The target is a DUF4242 domain-containing protein from Pseudomonadota: MKTAFHPLRTLAVAALCALTLSGTALARDIGDTTSTNHRYVIQRSFPKGALDGLDAATKAKVNQTNARFGVKWLMSFANGDKTKTFCVYEGPTEAAIREAAKANHLPVDSITEVPVTLDAH

The starting design is a 74-residue minibinder: SIEEEAKAFIRAFQNASEEQKKKYIAAMMQGMQQVLSQGSEEDKKEFQKYMQKVMQNDELMDAMEKYFKAKNAQ

Predicted structure:
């Protein structure tokens, strides 16, 4: 139990899963693990400066709006000049992700479902 | 440090074959899934910092875009 935290804390590195580490935690069969939520990566493009006003109040509004569609904002990454982002979300359907983005007035270049291969029970 | 780990990943990625680059992106996505599903809040903050540094590299950013475009085309 306690040792399960070491691989996640010590490196916080995507390559950790590619090495031989505790990869046994990955679920190989996901047919029976029907989560009510799916995970998505959203690509967005912004003009320069568009993200400069992203503060705690604005993030809170985004989270509040997302909740109306059953959508959760998990994490985002931006390029160096903050004109492109990858946003990681959870939601019941791709349509819900698109509706939440529309309600937040956020651009969507693409939405890609990324399967959760870990044991989600 | 997180910064040194990100630099090491970028160097390994830049030296990788095209087939290995795809595997590096896939492994990075699997690590993200693990952190989001099982990580503490501190693990998520550390991963966020790591990814933010990695994504500032233009080749990595382009590879991520290609990875998701390929998934959407097929």
């Amino acid at each position: 139990m306690k040792t399960a935290f070491h691989p996640l804390r010590t490196l916080a590195v995507a390559a950790l899963c590619a090495l031989t580490l505790s990869g046994t935690a990955l679920a190989r069969d996901i047919g029976d693990t029907t989560s009510t939520n799916h995970r998505y990566v959203i690509q967005r493009s912004f003009p320069k400066g568009a993200l400069d006003g992203l503060d705690a109040a604005t993030k809170a509004k985004v989270n509040q709006t997302n909740a109306r569609f059953g959508v959760k904002w998990l994490m985002s990454f931006a390029n160096g000049d903050k004109t492109k982002t990858f946003c990681v979300y959870e939601g019941p359907t791709e349509a819900a992700i698109r509706e939440a983005a529309k309600a937040n007035h956020l651009p969507v270049d693409s939405i890609t479902e990324v399967p959760v291969t870990l044991d989600a029970h | 440090s997180i910064e040194e780990e990100a630099k090491a990943f970028i160097r390994a990625f830049q030296n990788a074959s095209e087939e290995q680059k795809k595997k590096y992106i896939a492994a990075m996505m699997q690590g993200m899934q693990q952190v989001l599903s099982q990580g503490s809040e501190e693990d998520k903050k550390e991963f966020q910092k790591y990814m933010q540094k990695v994504m500032q590299n233009d080749e990595l950013m382009d590879a991520m875009e290609k990875y998701f475009k390929a998934k959407n085309a097929q």

The site is a face of the target's strands, with hydrophobic Val41, Leu74, Met75, Phe77, Phe86 and Val88 alongside polar Arg39, Lys84 and Thr112. The binder covers it with helices 2, 3 and 4. Every structure and outcome here is a computer prediction, and none has been measured in the lab.

## Round 1

What does A27I + M55V + F68T do to the starting binder?

Result: Predicted affinity is far lower, with no reliable docking. Binder Met55 rested against target Phe86, and binder Phe68 against target Val41, Phe86 and Thr112. Smaller replacements plausibly leave that patch uncovered, though the swap at noncontacting Ala27 could also matter.

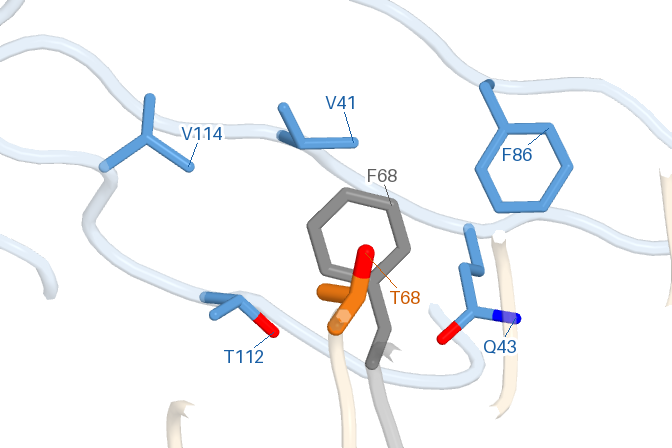
F68T overlaid on the earlier pose near target Val41, Phe86 and Thr112, with the old side chain gray, the new one orange and target residues blue. These views use one predicted model apiece and draw its polar contacts as dashes; the text counts only contacts that most of the models share.

## Round 2

How does K49E + N72R fare?

Result: Predicted affinity is higher, making this the current lead. Binder Asn72, on helix 4, hydrogen-bonded to target Thr112. In a shifted pose, arginine bonds to target Gln43, Ser110 and Thr112 and lies against the latter two. Its reach and hydrogen-bond donors seem the likelier cause, since position 49 makes no lasting contact either way, but neither swap is tested alone.

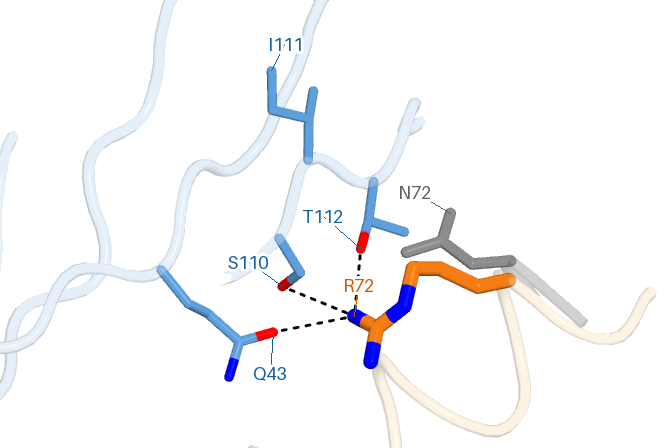
N72R beside target Gln43, Ser110 and Thr112.

## Round 3

What happens with Q48W + Q56Y + R72T?

Result: Predicted affinity falls far below the current lead's, and the binder cannot be placed with confidence. Threonine is probably too short for Arg72's hydrogen bonds. Tryptophan may crowd the spot where binder Gln48 met target Met75 and the Ser76 backbone. Binder Gln56 only grazed target Gly80.

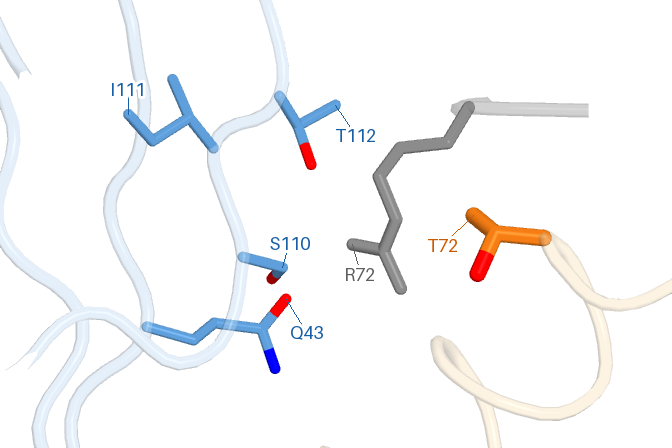
R72T overlaid on the earlier pose near target Gln43, Ser110 and Thr112.

## Round 4

What about S1D + E5F, at the binder's N-terminus?

Result: Predicted affinity is much lower, and no dependable complex emerges. Binder Ser1 had no stable contact and Glu5 only brushed target Leu8, so the contacts don't explain this.

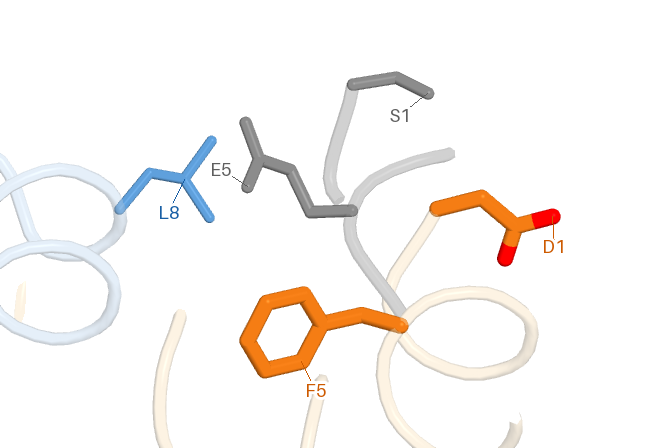
S1D + E5F overlaid on the earlier pose near target Leu8.

## Round 5

Where does L36F + Q38R + E46L leave the design?

Result: Far lower in predicted affinity. On binder helix 2, Phe36 keeps leucine's target partners: Arg39, Leu74, Met75 and Val88. Binder Arg38 meets target Asp29, while position 46 stays out of contact. However, the pose shifts and binder Arg72 loses its hydrogen bonds, so a change here may be costly at the other end of the interface.

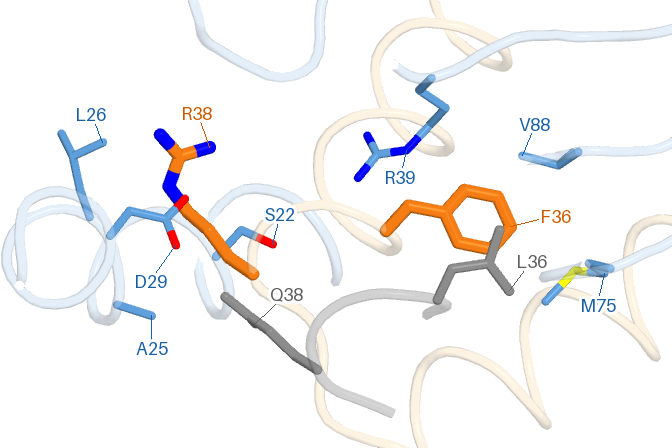
L36F + Q38R with target Asp29, Arg39, Met75 and Val88.

## Round 6

What comes of Q38S + K44S?

Result: Predicted affinity is lower. Both binder positions only skim the target, before and after. The pose moves, though, separating binder Leu36, Ser37 and Gln48 from target Val88, Arg39 and Met75, respectively. Serine favors helices less than the residues it replaces, which may contribute.

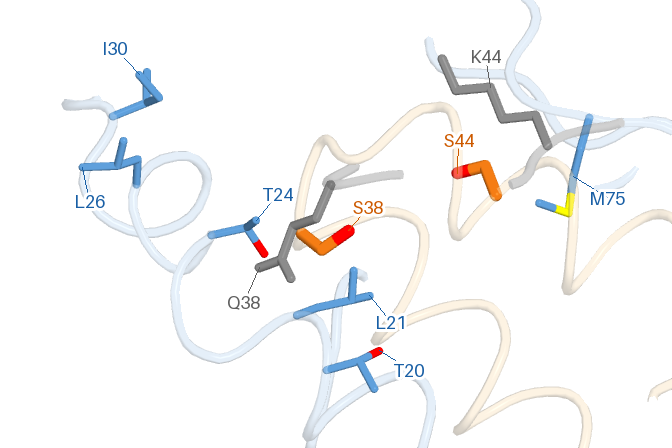
Q38S + K44S near target Ile30 and Met75.

## Round 7

How does the binder respond to S37W + M55Y?

Result: Predicted affinity drops sharply, leaving no trustworthy pose. Binder Ser37 hydrogen-bonded to target Arg39, and Met55 lay against target Phe86. Large, rigid rings may not fit where a small hydroxyl and a flexible chain did.

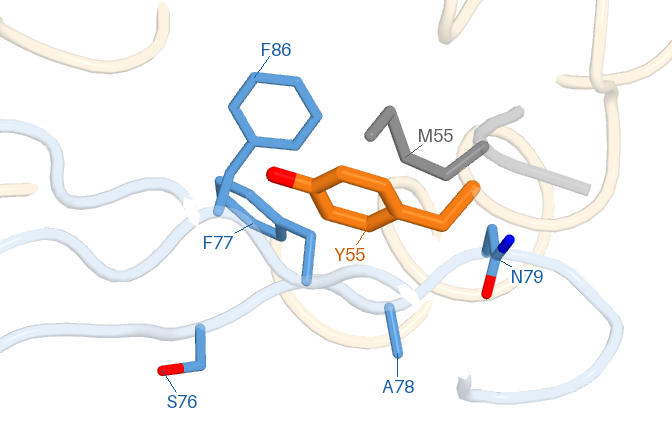
M55Y overlaid on the earlier pose near target Phe77, Ala78 and Phe86.

## Round 8

What is the effect of K44A + F47I on helix 3?

Result: Much lower predicted affinity, with the docking unresolved. Binder Phe47 covered target Met75 and Phe77, while Lys44 hardly reached Met75. Losing the broad aromatic face is the more plausible cause.

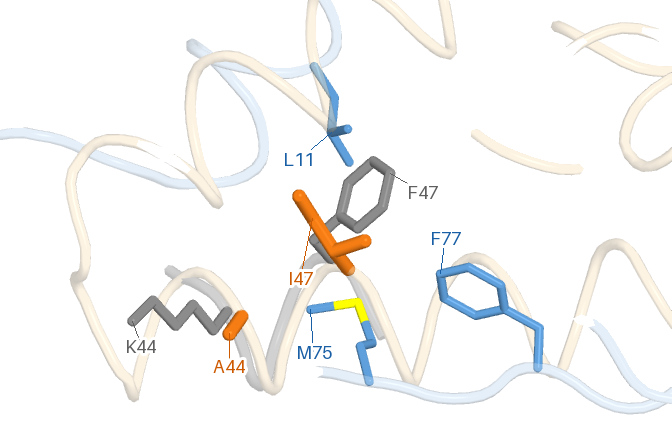
K44A + F47I overlaid on the earlier pose near target Met75 and Phe77.

## Round 9

How does M51V + R72K compare with the current lead?

Result: Its predicted affinity is lower. Binder Val51 still touches target Phe77, as methionine did. Lys72 stays against target Thr112 but trades arginine's hydrogen bonds for bonding to the target's Ile111 backbone. Binder Phe47 also slips off target Met75. Positive charge alone may not substitute for arginine's wide guanidinium group.

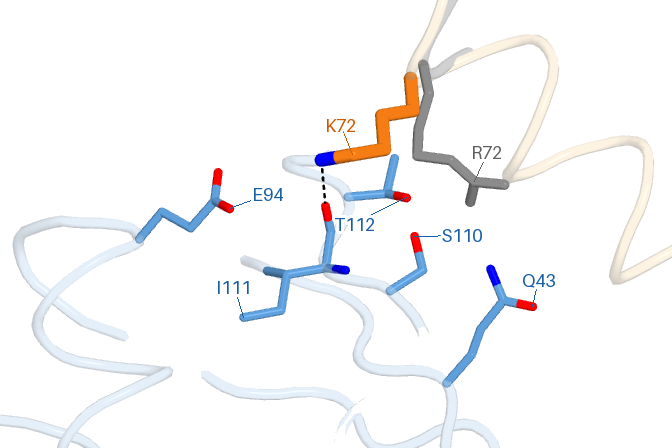
R72K with target Gln43, Ser110, Ile111 and Thr112.

## Round 10

What does I2V + E46D + M61V bring?

Result: Predicted affinity is higher, and this becomes the current lead. Binder positions 2 and 46 remain out of contact. On helix 4, Met61 touched target Asn79, Lys84 and Phe86, whereas valine keeps just Phe86. In the adjusted pose, binder Gln33, Gln48 and Met55 gain contact with target Val114, Phe77 and Ala78, respectively. The smaller residue may let the helices settle, although no swap can be credited individually.

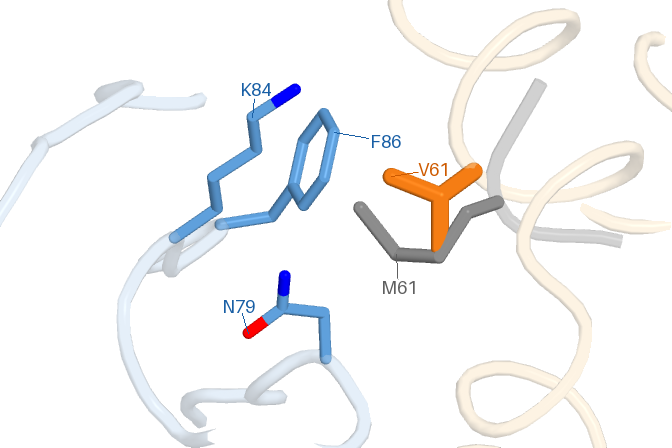
M61V beside target Asn79, Lys84 and Phe86.

## Round 11

What happens with Q33Y + E41I + M51F?

Result: Predicted affinity is far lower, and the binder's placement is uncertain. Binder Gln33 hydrogen-bonded to target Arg39 and the backbone of Val114 and Pro115, a pattern tyrosine is unlikely to copy. Binder Phe51 may crowd target Phe77, where methionine fitted. Binder Glu41 had no regular partner.

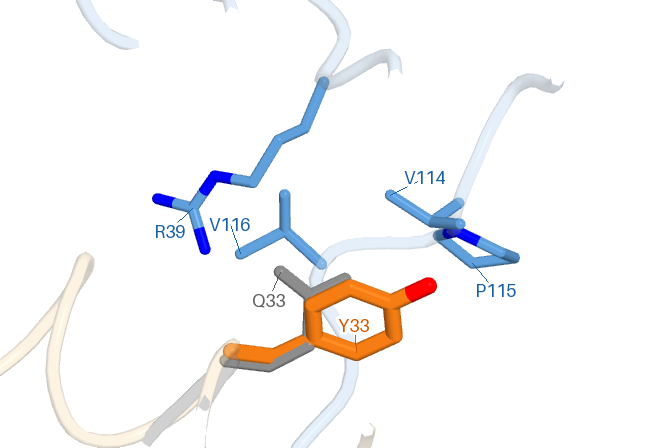
Q33Y overlaid on the earlier pose near target Arg39, Val114 and Pro115.

## Round 12

How does M32R + L36D + F68Y fare?

Result: Predicted affinity falls steeply, without a credible pose. Binder Met32 and Leu36 together covered target Leu74, Met75, Phe77 and Val88, where burying charges is probably costly. Any effect of adding a hydroxyl to binder Phe68, near target Val41 and Phe86, cannot be separated out.

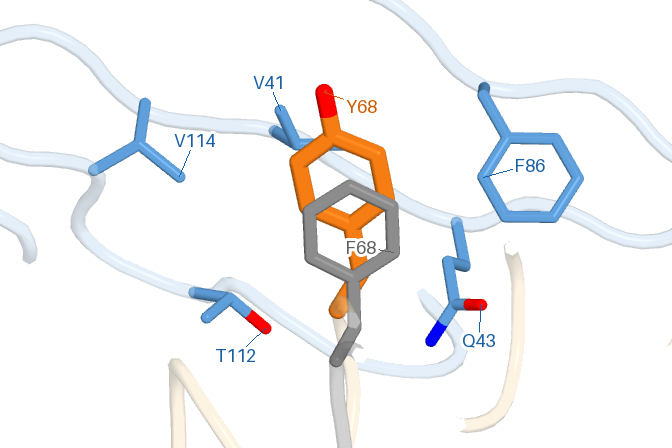
F68Y overlaid on the earlier pose near target Val41, Phe86 and Thr112.

## Round 13

What do the asparagines of Q33N + F68N do?

Result: Predicted affinity goes down. Binder Asn33 keeps bonds to target Arg39 and Pro115 but loses Val114. Binder Asn68 bonds to target Gln43 and still touches Thr112, yet gives up Val41, Phe86 and Val114. New polar contact apparently fails to repay the lost hydrophobic cover. The shift also brings binder Arg72 near the like-charged target Arg98.

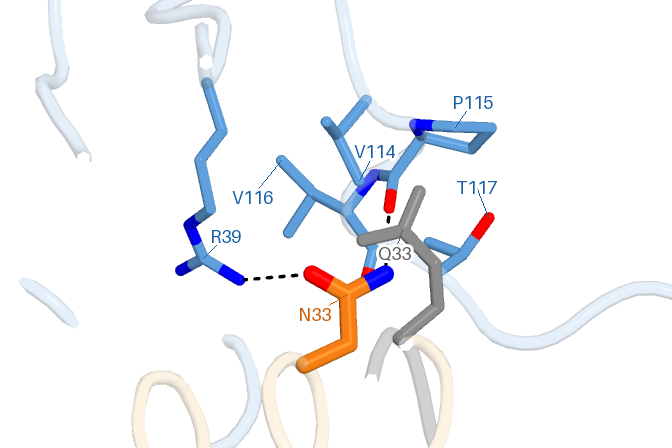
Q33N with target Arg39, Val114 and Pro115.

## Round 14

Where does G31F + Q48N land?

Result: Predicted affinity is about the same, so the current lead stays. Binder Asn48 retains target Met75 and the Ser76 backbone bond but loses Phe77. Binder Phe31 reaches target Ala12, where glycine had no contact, while binder Gln34 leaves target Leu118. Gains and losses may cancel.

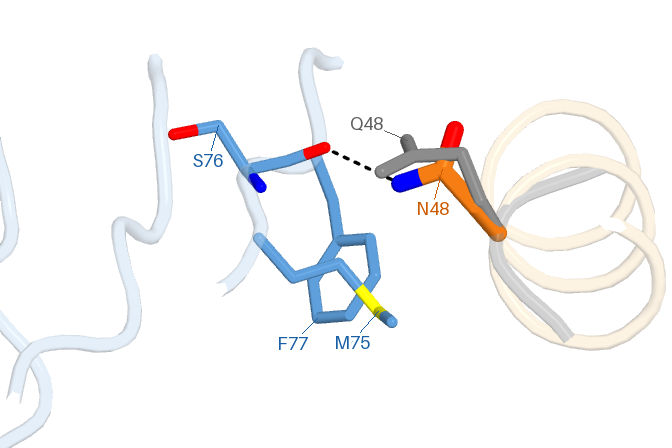
Q48N near target Met75, Ser76 and Phe77, with the old binder overlaid on the new pose.

## Round 15

What follows from Q56L + M64H?

Result: A large drop in predicted affinity, and no reliable docking. Binder Met64 lay against target Phe86, which may suit the more polar histidine poorly. Binder Gln56 only skirted target Ala78, Asn79 and Gly80, so its role is unclear.

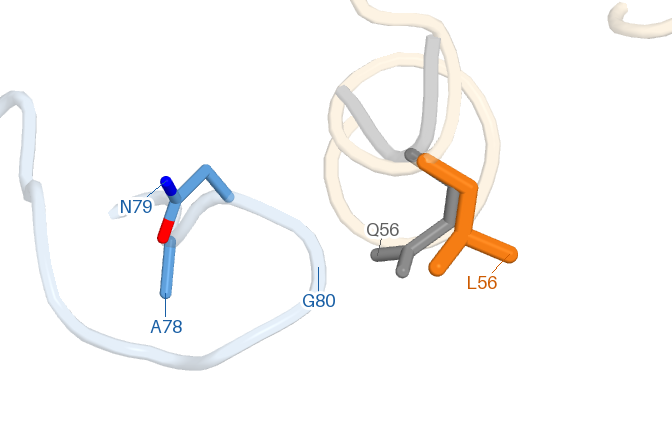
Q56L overlaid on the earlier pose near target Ala78, Asn79 and Gly80.

## Round 16

How about Q30E + S37N on helix 2?

Result: Predicted affinity is essentially unchanged, and neither swap is kept. Binder Asn37 preserves serine's bond to target Arg39 and adds the Val116 backbone, while binder Glu30 sits closer against target Leu118. Perhaps offsetting this, binder Gln33, Gln34 and Leu36 lose their packing with target Val114, Leu118 and Val88, respectively.

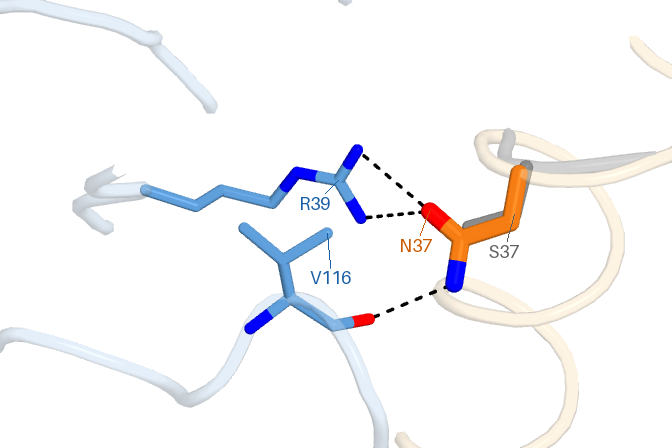
S37N near target Arg39 and Val116, with the old binder overlaid on the new pose.

## Round 17

What does Q30R + Q34A + F68L do?

Result: Predicted affinity is much lower, with no well-defined complex. Binder Gln34 leaned on target Leu118, which Gln30 only brushed, and alanine has little reach. Leucine is hydrophobic but may not span target Val41, Phe86, Thr112 and Val114 as binder Phe68 did.

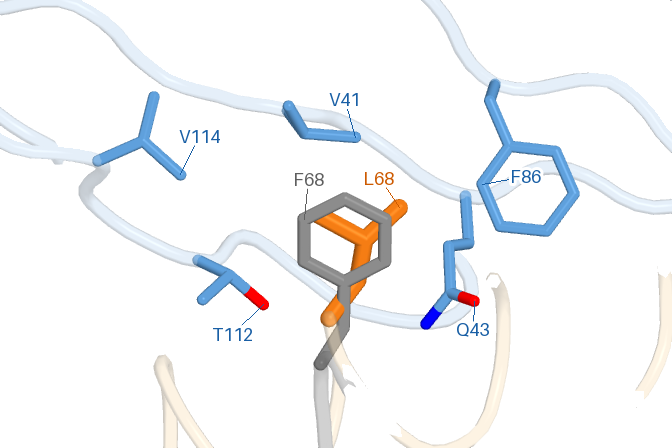
F68L overlaid on the earlier pose near target Val41, Phe86, Thr112 and Val114.

## Round 18

How does the design take L36Y + D43T + M55D?

Result: Predicted affinity plunges, and the pose cannot be trusted. Binder Asp55 would put a charge where methionine met target Phe77, Ala78 and Phe86. Tyrosine may overfill binder Leu36's place by target Leu74 and Val88. Binder Asp43, which touched target Ala18, changes too, so the cause is uncertain.

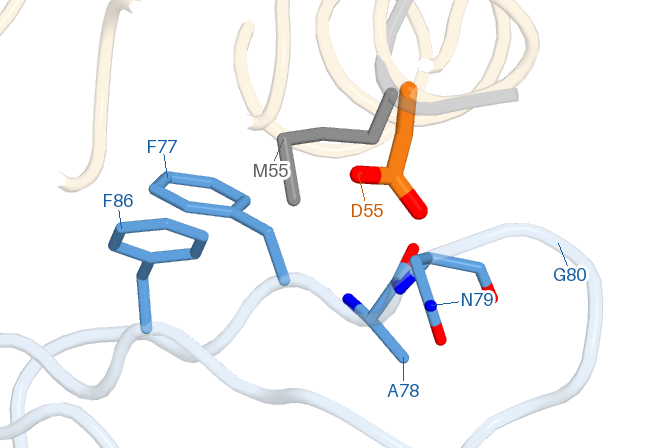
M55D overlaid on the earlier pose near target Phe77, Ala78 and Phe86.

## Round 19

What comes of A12L + Q34L + K44M?

Result: Predicted affinity is lower, and the binder docks differently. Binder position 34 moves from target Leu118 to Ala67, and previously uninvolved position 12 meets target Ala95, Ala96 and Glu99. Binder position 44 loses its faint contact with target Met75. The added hydrophobic surface may encourage a competing pose.

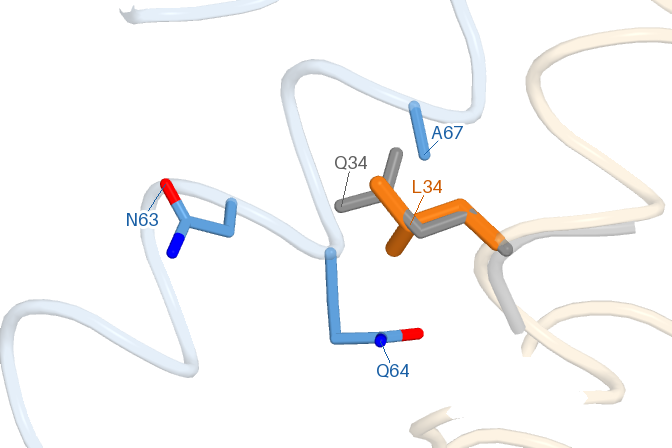
Q34L near target Asn63, Gln64 and Ala67, with the old binder overlaid on the new pose.

## What this target wants

The best design comes from round 10 and carries I2V + E46D + K49E + M61V + N72R. Its interface is modelled with confidence, and its predicted affinity is far higher than the starting design's.

Its sequence is: SVEEEAKAFIRAFQNASEEQKKKYIAAMMQGMQQVLSQGSEEDKKDFQEYMQKVMQNDELVDAMEKYFKAKRAQ

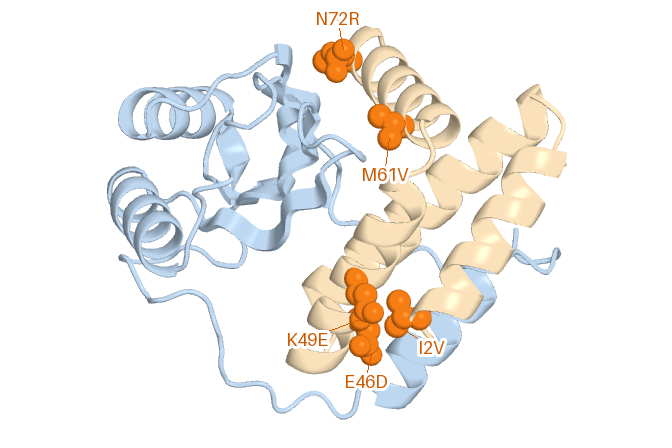
The whole final complex, with the target pale blue, the binder pale orange and side chains that differ from the start as orange spheres.

The predictions favor a closely fitted hydrophobic center. Binder Met32, Leu36, Phe47 and Met51 cover the patch around target Met75, Phe77 and Val88. Binder Met55, a compact Val61, Met64 and an aromatic Phe68 surround target Phe86.

Around that center, they favor polar side chains of suitable reach. Binder Gln33 and a small hydrogen-bonding residue at 37 engage target Arg39, and amides at 48 and 52 bond to the backbone of target Ser76 and Ala78. Binder Glu65 pairs with target Lys84, and Arg72 reaches target Ser110 and Thr112.

Because swaps came in groups, the cautions are inferences. The predictions argue against charges in the hydrophobic center, bulky rings at binder positions 33, 36, 37, 48, 51 or 55, smaller side chains at 47, 68 or 72, and extra hydrophobic surface that could draw the binder elsewhere.